Interviewer: The target is a type II toxin-antitoxin system RelE/ParE family toxin from Sulfobacillus: MSRIRFARRALQDLWDYDRWRGHPNQGWDPVAFLLRQTISVYLERFPTYDELPFRALTIWDEPHGRLLDIELKRVLIAFRGKRFRVYVGPGVDPAELLVWRIRHPRQRPIEE

The starting nanobody is: EVQLVESGGGLVQAGGSLRLSCVASGITLRNRRLAWYRQPPGNERDWVATIIATELFYADSVKGRFTVSRDNAKNTLYLQMNSLEPEDTATYYCWDRKGNIWGQGTLVTVSS

Structure prediction before any mutation:
């Protein structure tokens, strides 16, 4: 059972990135899957949310443009020459991590 | 002072339904990470469901039977419990992640 959980919004971010690449002829190369795997491998190094060596942030991440009142840490994860901003929160139990959002470096920042 | 108060527990026959309420004072529940936990008699507290903004997460044992929701106008978190089983017997608690605030609990007893 995986202890790295991806929120629906994070899974959508992965699919949006795959679609943004715009290469129909590469449809079997699952970039979304590979990025997800890279994130999971990196995060498995940390037993708990508190051990992530990053400051907790409040993010601007609501479809209606409202500041979310949740605790997240921004983790920078390298993938294919880019540094993705991966927003991670505590999971539903102490050993689980929740990936909330995954932002390509060219996307607008969502943290305050 | 921040308080969370659960209500709606009681005795119900297997197959029945209950709706639990968690009314907050001193904080606004909008856009917060909130959860329901339960503690069966003589056992540890188990996670049941979590709401983060518009995203819903459920323990496998309750998926399809329980629904968590939030009414921002009433500042209230709900847990709709359908198709109740004797194994659902527990004291149910709501929890605010950010403030680390628990309610006092409401007892649900499911009889055969």
């Amino acid at each position: 059972m995986s202890r790295i959980r991806f929120a629906r919004r994070a899974l959508q971010d992965l699919w949006d990135y795959d679609r943004w690449r715009g290469h129909p002829n590469q449809g079997w190369d699952p970039v979304a899957f590979l990025l997800r795997q890279t994130i999971s491998v990196y995060l498995e190094r940390f037993p708990t949310y508190d051990e992530l060596p990053f400051r907790a942030l409040t993010i601007w991440d609501e479809p209606h443009g409202r500041l979310l009142d949740i605790e997240l840490k921004r983790v920078l994860i390298a993938f294919r020459g880019k540094r993705f901003r991966v927003y991670v929160g505590p999971g539903v139990d102490p050993a689980e991590l929740l990936v909330w959002r995954i932002r390509h470096p060219r996307q607008r920042p969502i943290e305050e | 002072e921040v308080q969370l108060v659960e209500s709606g527990g009681g005795l119900v026959q297997a197959g029945g339904s209950l709706r639990l309420s968690c009314v907050a004072s001193g904080i606004t529940l909008r856009n917060r990470r909130l959860a329901w936990y339960r503690q069966p008699p003589g056992n540890e507290r188990d996670w049941v469901a979590t709401i983060i903004a518009t995203e819903l997460f459920y323990a496998d044992s309750v998926k399809g039977r329980f629904t968590v929701s939030r009414d921002n106008a009433k500042n209230t978190l709900y847990l709709q419990m359908n198709s109740l089983e004797p194994e659902d017997t527990a004291t149910y608690y709501c929890w605010d992640r950010k403030g680390n605030i628990w309610g006092q609990g409401t007892l649900v007893t499911v009889s055969s």

Designer: Every structure and effect described here comes from computational prediction, not measurement.

Interviewer: Numbering each chain sequentially, what does valine in place of Ala53 do in the binder's CDR2?

Designer: It is predicted to be deleterious. Neither version has a reliable placement on the target, so contacts cannot say why.

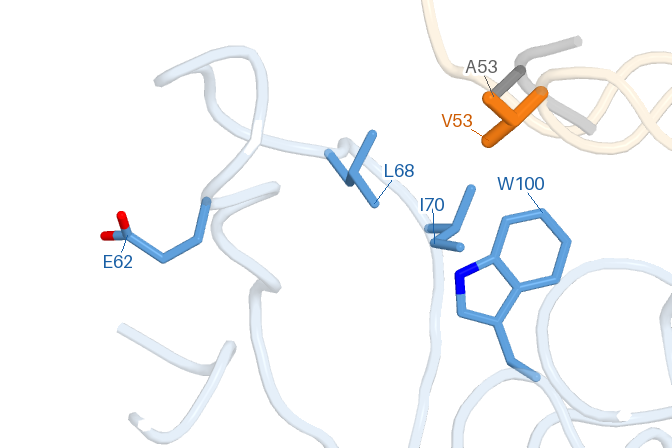
Valine in place of Ala53 near target Leu68 and Trp100, with the old side chain gray, the new one orange and target residues blue. Throughout, dashed lines are the polar contacts of just the one model drawn; only those that persist from model to model count as bonds in the text.

Interviewer: And serine in place of Arg30, in CDR1?

Designer: That is expected to help, and this mutant becomes the working design. The nanobody now takes a definite position, though Ser30 has no consistent target contact to explain it.

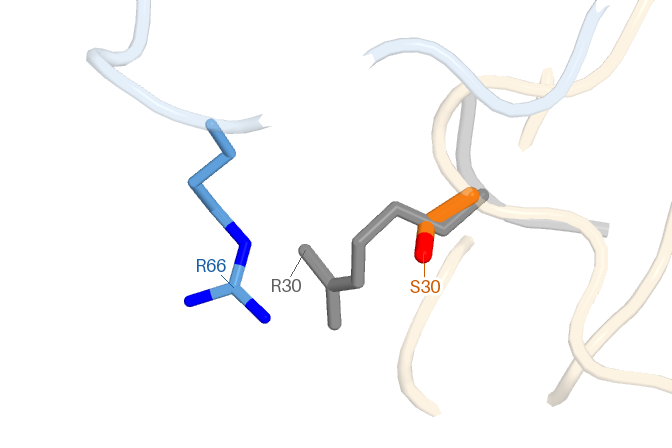
Serine in place of Arg30, with target Arg66.

Interviewer: What about arginine in place of Asn31 with asparagine in place of Arg33?

Designer: The pair is predicted to be strongly deleterious. In the working design's CDR1, Asn31 forms a backbone-to-backbone hydrogen bond with target Asp69, while Arg33 rests against target Ile70 and hydrogen-bonds to the backbone of Pro90 and Gly91. The mutant has no dependable placement, and either change could be responsible.

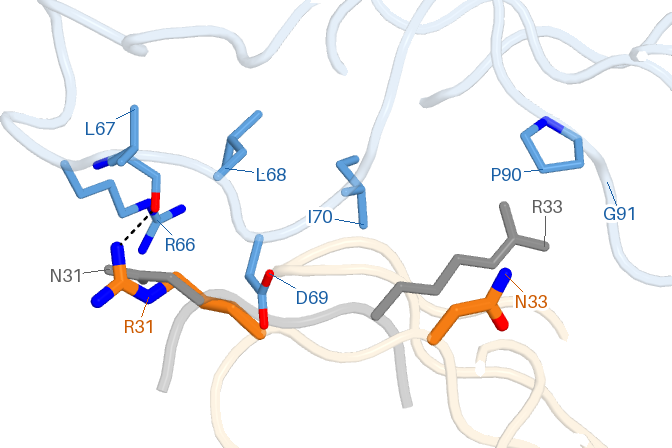
Arginine in place of Asn31 and asparagine in place of Arg33, with target Asp69, Ile70 and Pro90.

Interviewer: Glutamine in place of Asn31, plus isoleucine in place of Arg97?

Designer: These are expected to hurt badly. Arg97, in CDR3, lies against target Pro90. With both it and Asn31 replaced, the nanobody's position becomes uncertain.

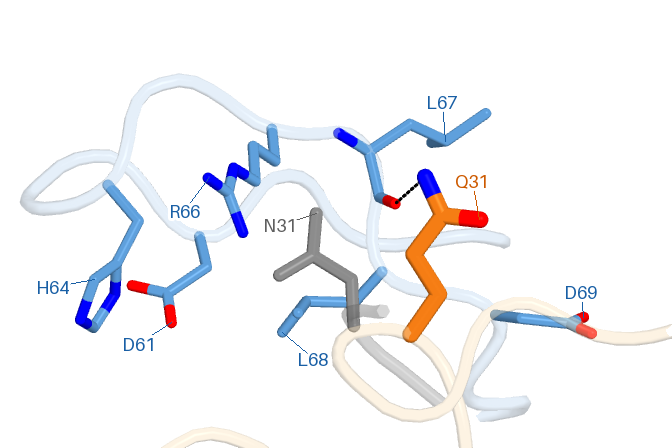
Glutamine in place of Asn31, with target Leu67 and Asp69.

Interviewer: How does glycine in place of Lys98 fare?

Designer: It is predicted to be highly deleterious. This CDR3 lysine lies against target Asp69 and forms a salt bridge with it. Glycine removes the charge and loosens the backbone, either of which may explain why no clear binding mode remains.

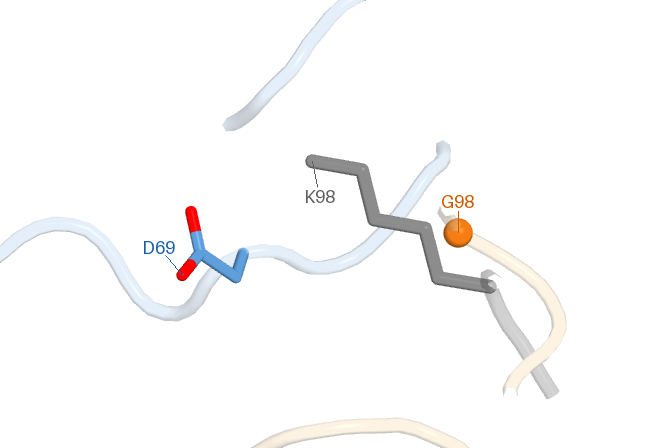
Glycine in place of Lys98, with target Asp69.

Interviewer: In CDR2, what of alanine in place of Thr54 and isoleucine in place of Glu55?

Designer: Together they are expected to hurt greatly. Thr54's backbone hydrogen-bonds to target Arg8. Glu55 fits against target Ala7, Arg8 and Trp100 and hydrogen-bonds to the backbone of Arg8 and Arg9. An isoleucine side chain cannot make such bonds, which may contribute to the mutant's unresolved placement.

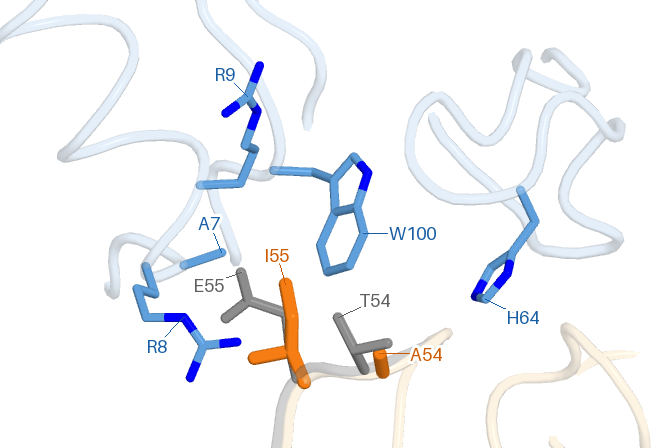
Alanine in place of Thr54 and isoleucine in place of Glu55, overlaid on the earlier pose beside target Arg8, Arg9 and Trp100.

Interviewer: Leucine in place of Ala53, with serine in place of Arg97?

Designer: A strongly deleterious effect is predicted. Ala53 touches target Trp100, where leucine could be too bulky, and serine may be too short to reach target Pro90. Without a trustworthy mutant complex, both ideas remain guesses.

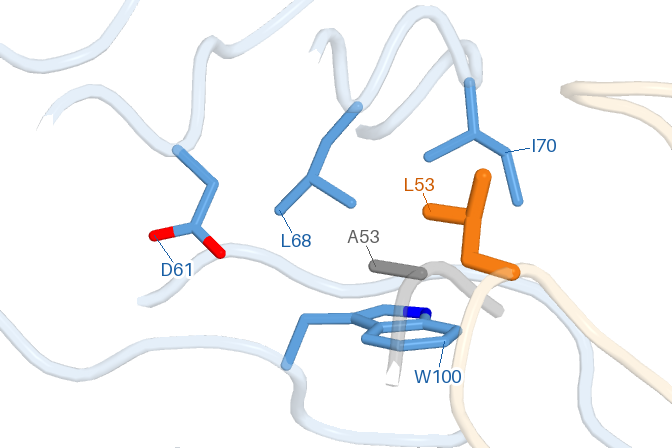
Leucine in place of Ala53, with target Leu68 and Trp100.

Interviewer: Glutamate in place of Arg33 and asparagine in place of Arg97?

Designer: This mutant is expected to hurt severely. Both arginines contact target Pro90, and without them no convincing arrangement emerges. Their length, their charge or both may matter.

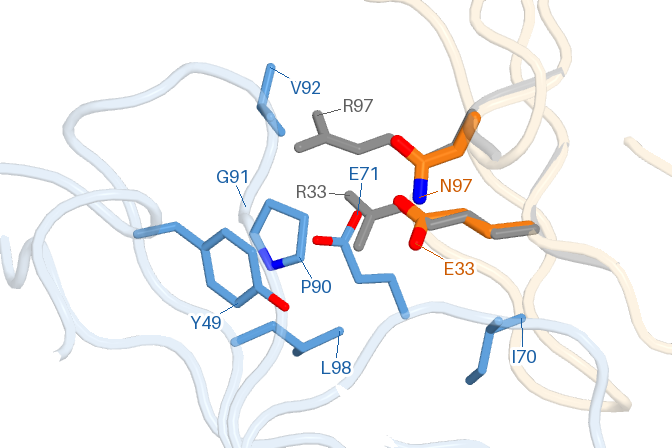
Glutamate in place of Arg33 and asparagine in place of Arg97, overlaid on the earlier pose beside target Ile70, Glu71 and Pro90.

Interviewer: What happens with aspartate in place of Glu55?

Designer: It is predicted to be very deleterious. The charge survives, but the defined placement does not. Aspartate is one carbon shorter, so reaching the backbone of target Arg8 and Arg9 probably takes glutamate's length.

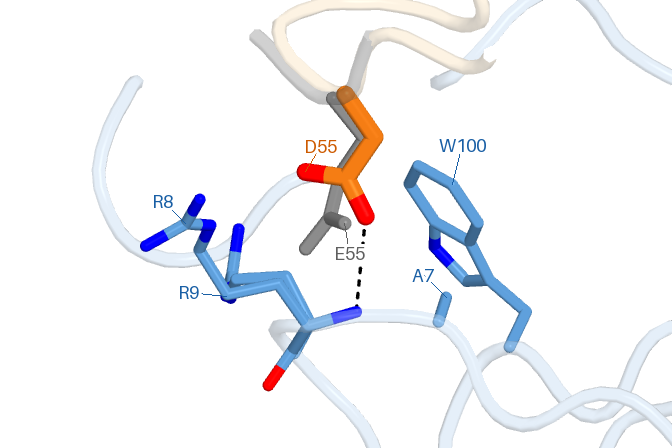
Aspartate in place of Glu55, with target Arg8, Arg9 and Trp100.

Interviewer: And serine in place of Glu55?

Designer: That too is expected to hurt badly, leaving the complex ill defined. Serine is polar but short and uncharged, so it likely supplies neither glutamate's hydrogen bonds nor its packing against target Trp100.

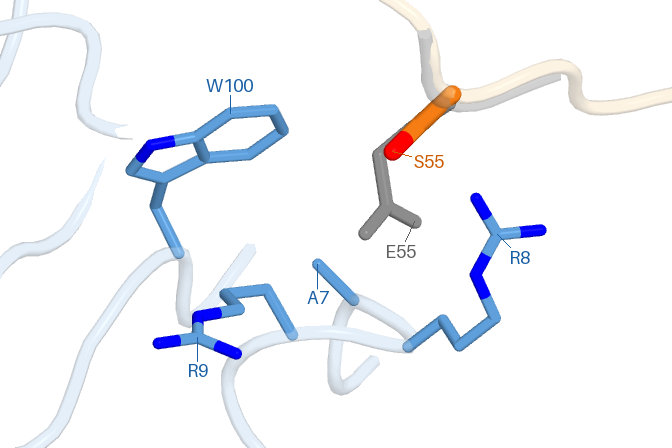
Serine in place of Glu55, overlaid on the earlier pose beside target Arg8, Arg9 and Trp100.

Interviewer: Back in CDR1, aspartate in place of Asn31?

Designer: The prediction is deleterious, with no reliable placement. Aspartate could in principle keep the backbone bond to target Asp69, but setting one acid near another may be unfavorable.

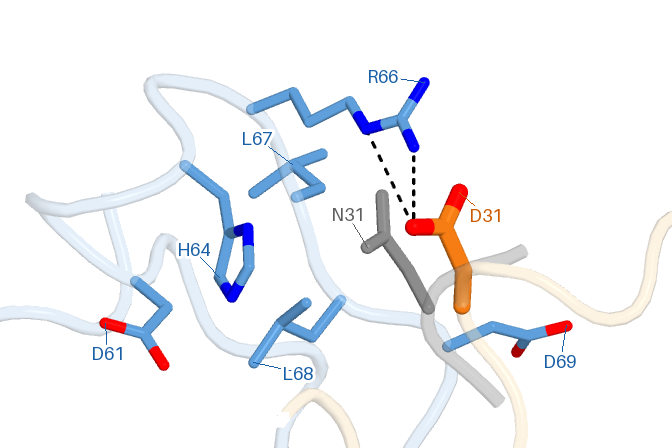
Aspartate in place of Asn31, with target Leu67 and Asp69.

Interviewer: Serine in place of Asn31, together with phenylalanine in place of Arg33?

Designer: They are expected to hurt a great deal. The nanobody's position is again unclear. Phenylalanine offers bulk but cannot donate arginine's hydrogen bonds to target Pro90 and Gly91, though the serine may share the blame.

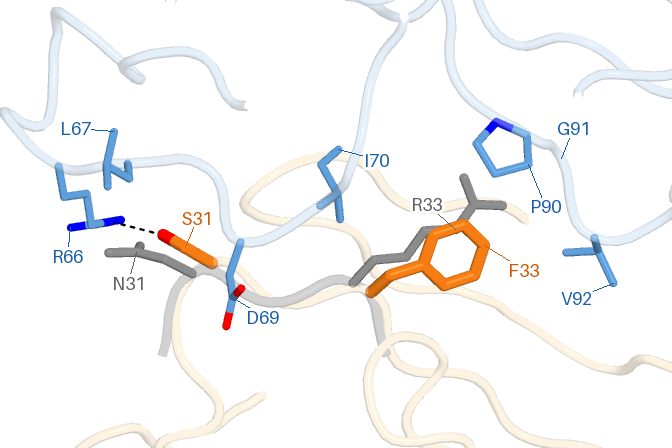
Serine in place of Asn31 and phenylalanine in place of Arg33, with target Asp69, Pro90 and Gly91.

Interviewer: What about lysine in place of Arg32?

Designer: It is predicted to be strongly beneficial and joins the working design. Either residue forms a salt bridge from CDR1 to target Asp69, so that contact alone does not explain the gain. Elsewhere, Ser30's backbone gains a hydrogen bond to target Arg66 and Lys98 meets target Ile70, although binder Arg70 comes near the like-charged target Arg66. Perhaps the slimmer lysine lets the loops settle better.

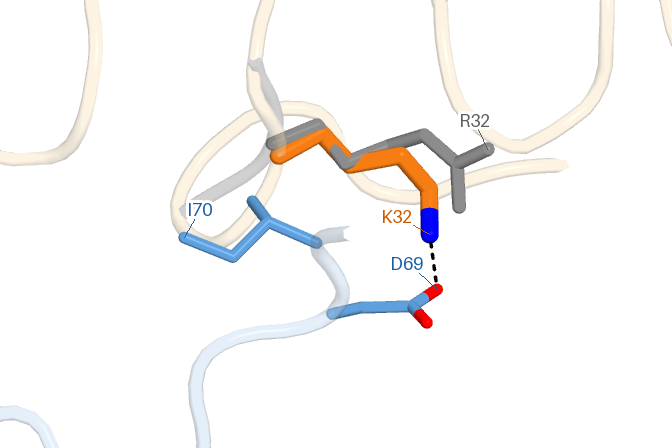
Lysine in place of Arg32, with target Asp69 and Ile70.

Interviewer: Aspartate in place of Thr54, with arginine in place of Gly99?

Designer: The pair is expected to help, and both are kept. Thr54 by now leans on target His64; aspartate hydrogen-bonds to it, despite sitting near the target's acidic Asp61. In CDR3, where glycine has no lasting contact, Arg99 adds a salt bridge to target Asp69. Ala53 loses touch with target Trp100. The new polar contacts plausibly outweigh the costs, but neither change can take sole credit.

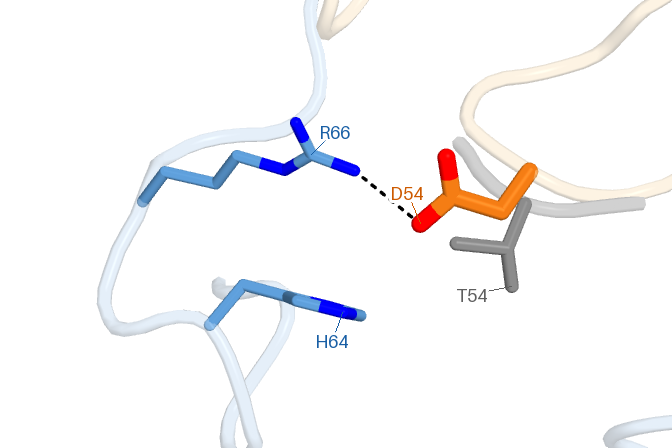
Aspartate in place of Thr54, with target His64 and Arg66.

Interviewer: Tryptophan in place of Asp54 and methionine in place of Glu55?

Designer: These are predicted to be highly deleterious. Tryptophan lies against target Asp61 and Trp100, and methionine against target Ala7, Leu98 and Trp100. However, the hydrogen bonds to target His64, Arg8 and Arg9 disappear, as does Ser30's to target Arg66. Hydrophobic packing seems a poor substitute here.

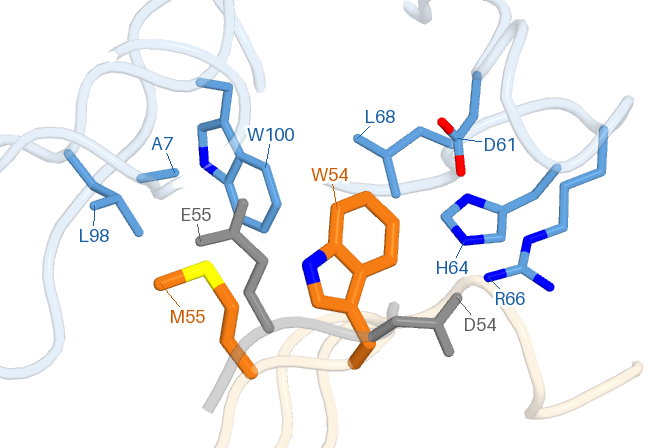
Tryptophan in place of Asp54 and methionine in place of Glu55, with target Asp61, Leu98 and Trp100.

Interviewer: Histidine in place of Lys98, plus glycine in place of Arg99?

Designer: That is expected to hurt. Two salt bridges to target Asp69 give way to a histidine hydrogen bond, and lysine's packing along target Asp69, Ile70 and Glu71 is lost. Glu55 gains a salt bridge to target Arg9, apparently too little to compensate.

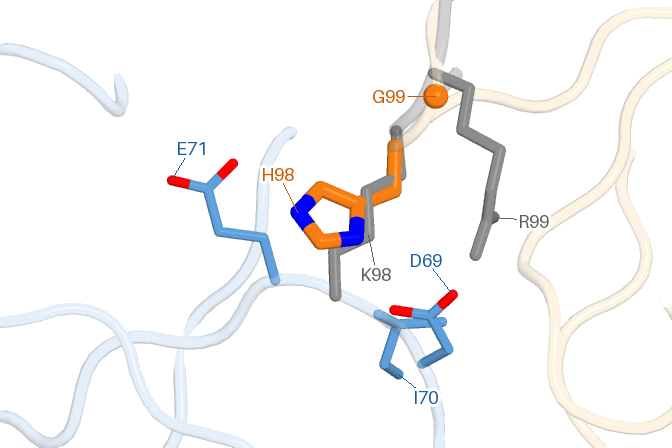
Histidine in place of Lys98 and glycine in place of Arg99, with target Asp69, Ile70 and Glu71.

Interviewer: How about glutamate in place of Ser30 and tyrosine in place of Phe57?

Designer: The combination is predicted to be beneficial, and both enter the working design. Glu30 packs against target Arg66 and forms a salt bridge, replacing serine's backbone bond. In CDR2, Tyr57 keeps the ring's contacts with target Arg5 and Leu98 and trades Ala7 for Val92. Framework Trp47 also reaches target Asp93 and Glu55 pairs with target Arg9, while Asp54's bond to target His64 goes. Either change could drive the gain.

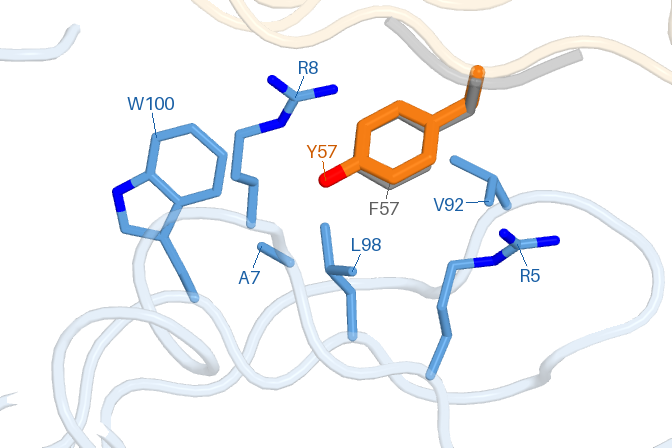
Tyrosine in place of Phe57, with target Arg5, Val92 and Leu98.

Interviewer: And glycine in place of Tyr57?

Designer: It is expected to hurt. Glycine only grazes target Val92 and gives up Arg5 and Leu98. Binder Thr50 and Ile52 pick up contacts with Val92, but Arg33 and Glu55 lose hydrogen bonds to target Pro90 and Arg9, respectively. The ring may therefore steady the wider interface.

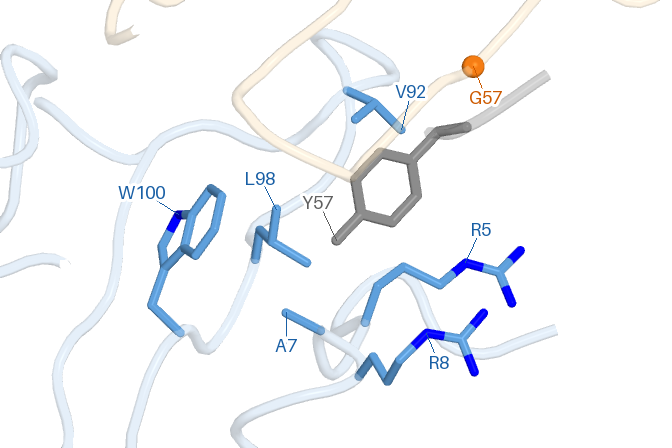
Glycine in place of Tyr57, with target Arg5, Val92 and Leu98.

Interviewer: Lysine in place of Glu30?

Designer: A deleterious effect is predicted. The salt bridge to target Arg66 vanishes, and lysine finds no stable partner. Repulsion from Arg66 is a reasonable inference, and would also explain why serine outperforms the original arginine.

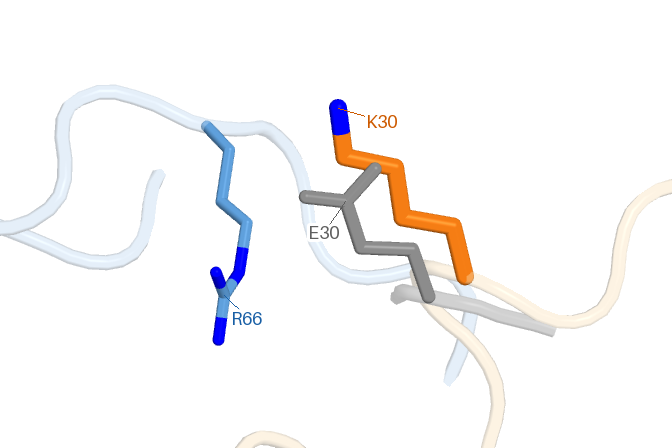
Lysine in place of Glu30, with target Arg66.

Interviewer: Which design comes out best overall?

Designer: The one carrying Glu30, Lys32, Asp54, Tyr57 and Arg99. Together these changes are predicted to be strongly beneficial relative to the start, giving a confidently modelled interface: EVQLVESGGGLVQAGGSLRLSCVASGITLENKRLAWYRQPPGNERDWVATIIADELYYADSVKGRFTVSRDNAKNTLYLQMNSLEPEDTATYYCWDRKRNIWGQGTLVTVSS

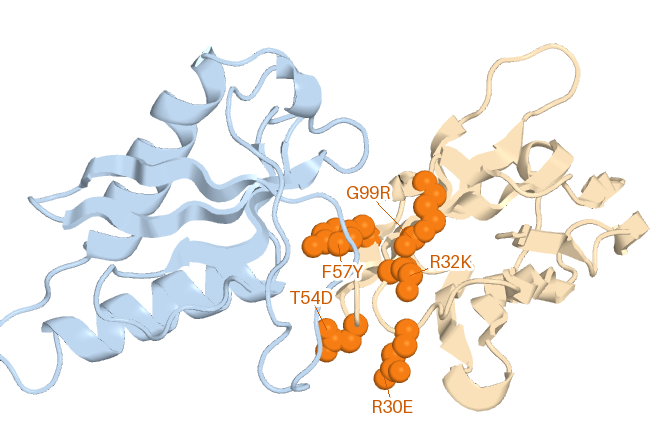
The final complex, with the target pale blue, the binder pale orange and side chains that differ from the start as orange spheres.

Interviewer: What does this target want from a binder?

Designer: The predictions favor matching charges patch by patch. Binder Lys32, Lys98 and Arg99 surround target Asp69, with lysine much preferred to arginine at 32, and Arg97 pairs with target Glu71. Acids suit the basic patches: Glu30 for target Arg66, and Asp54 and Glu55 for target Arg9.

They also favor hydrogen bonds to the target's backbone from Asn31, Arg33 and Glu55, and an aromatic ring at 57 against target Arg5, Val92 and Leu98. Small Ala53 sits against target Trp100 in the final model. Support for positions 33, 54, 97 and 99 is less direct, since they change only alongside others.

The changes to avoid, on these predictions, are a positive charge at 30, an acid at 31, a shorter or hydrophobic side chain at 55, more bulk at 53, and glycine at 57 or 98.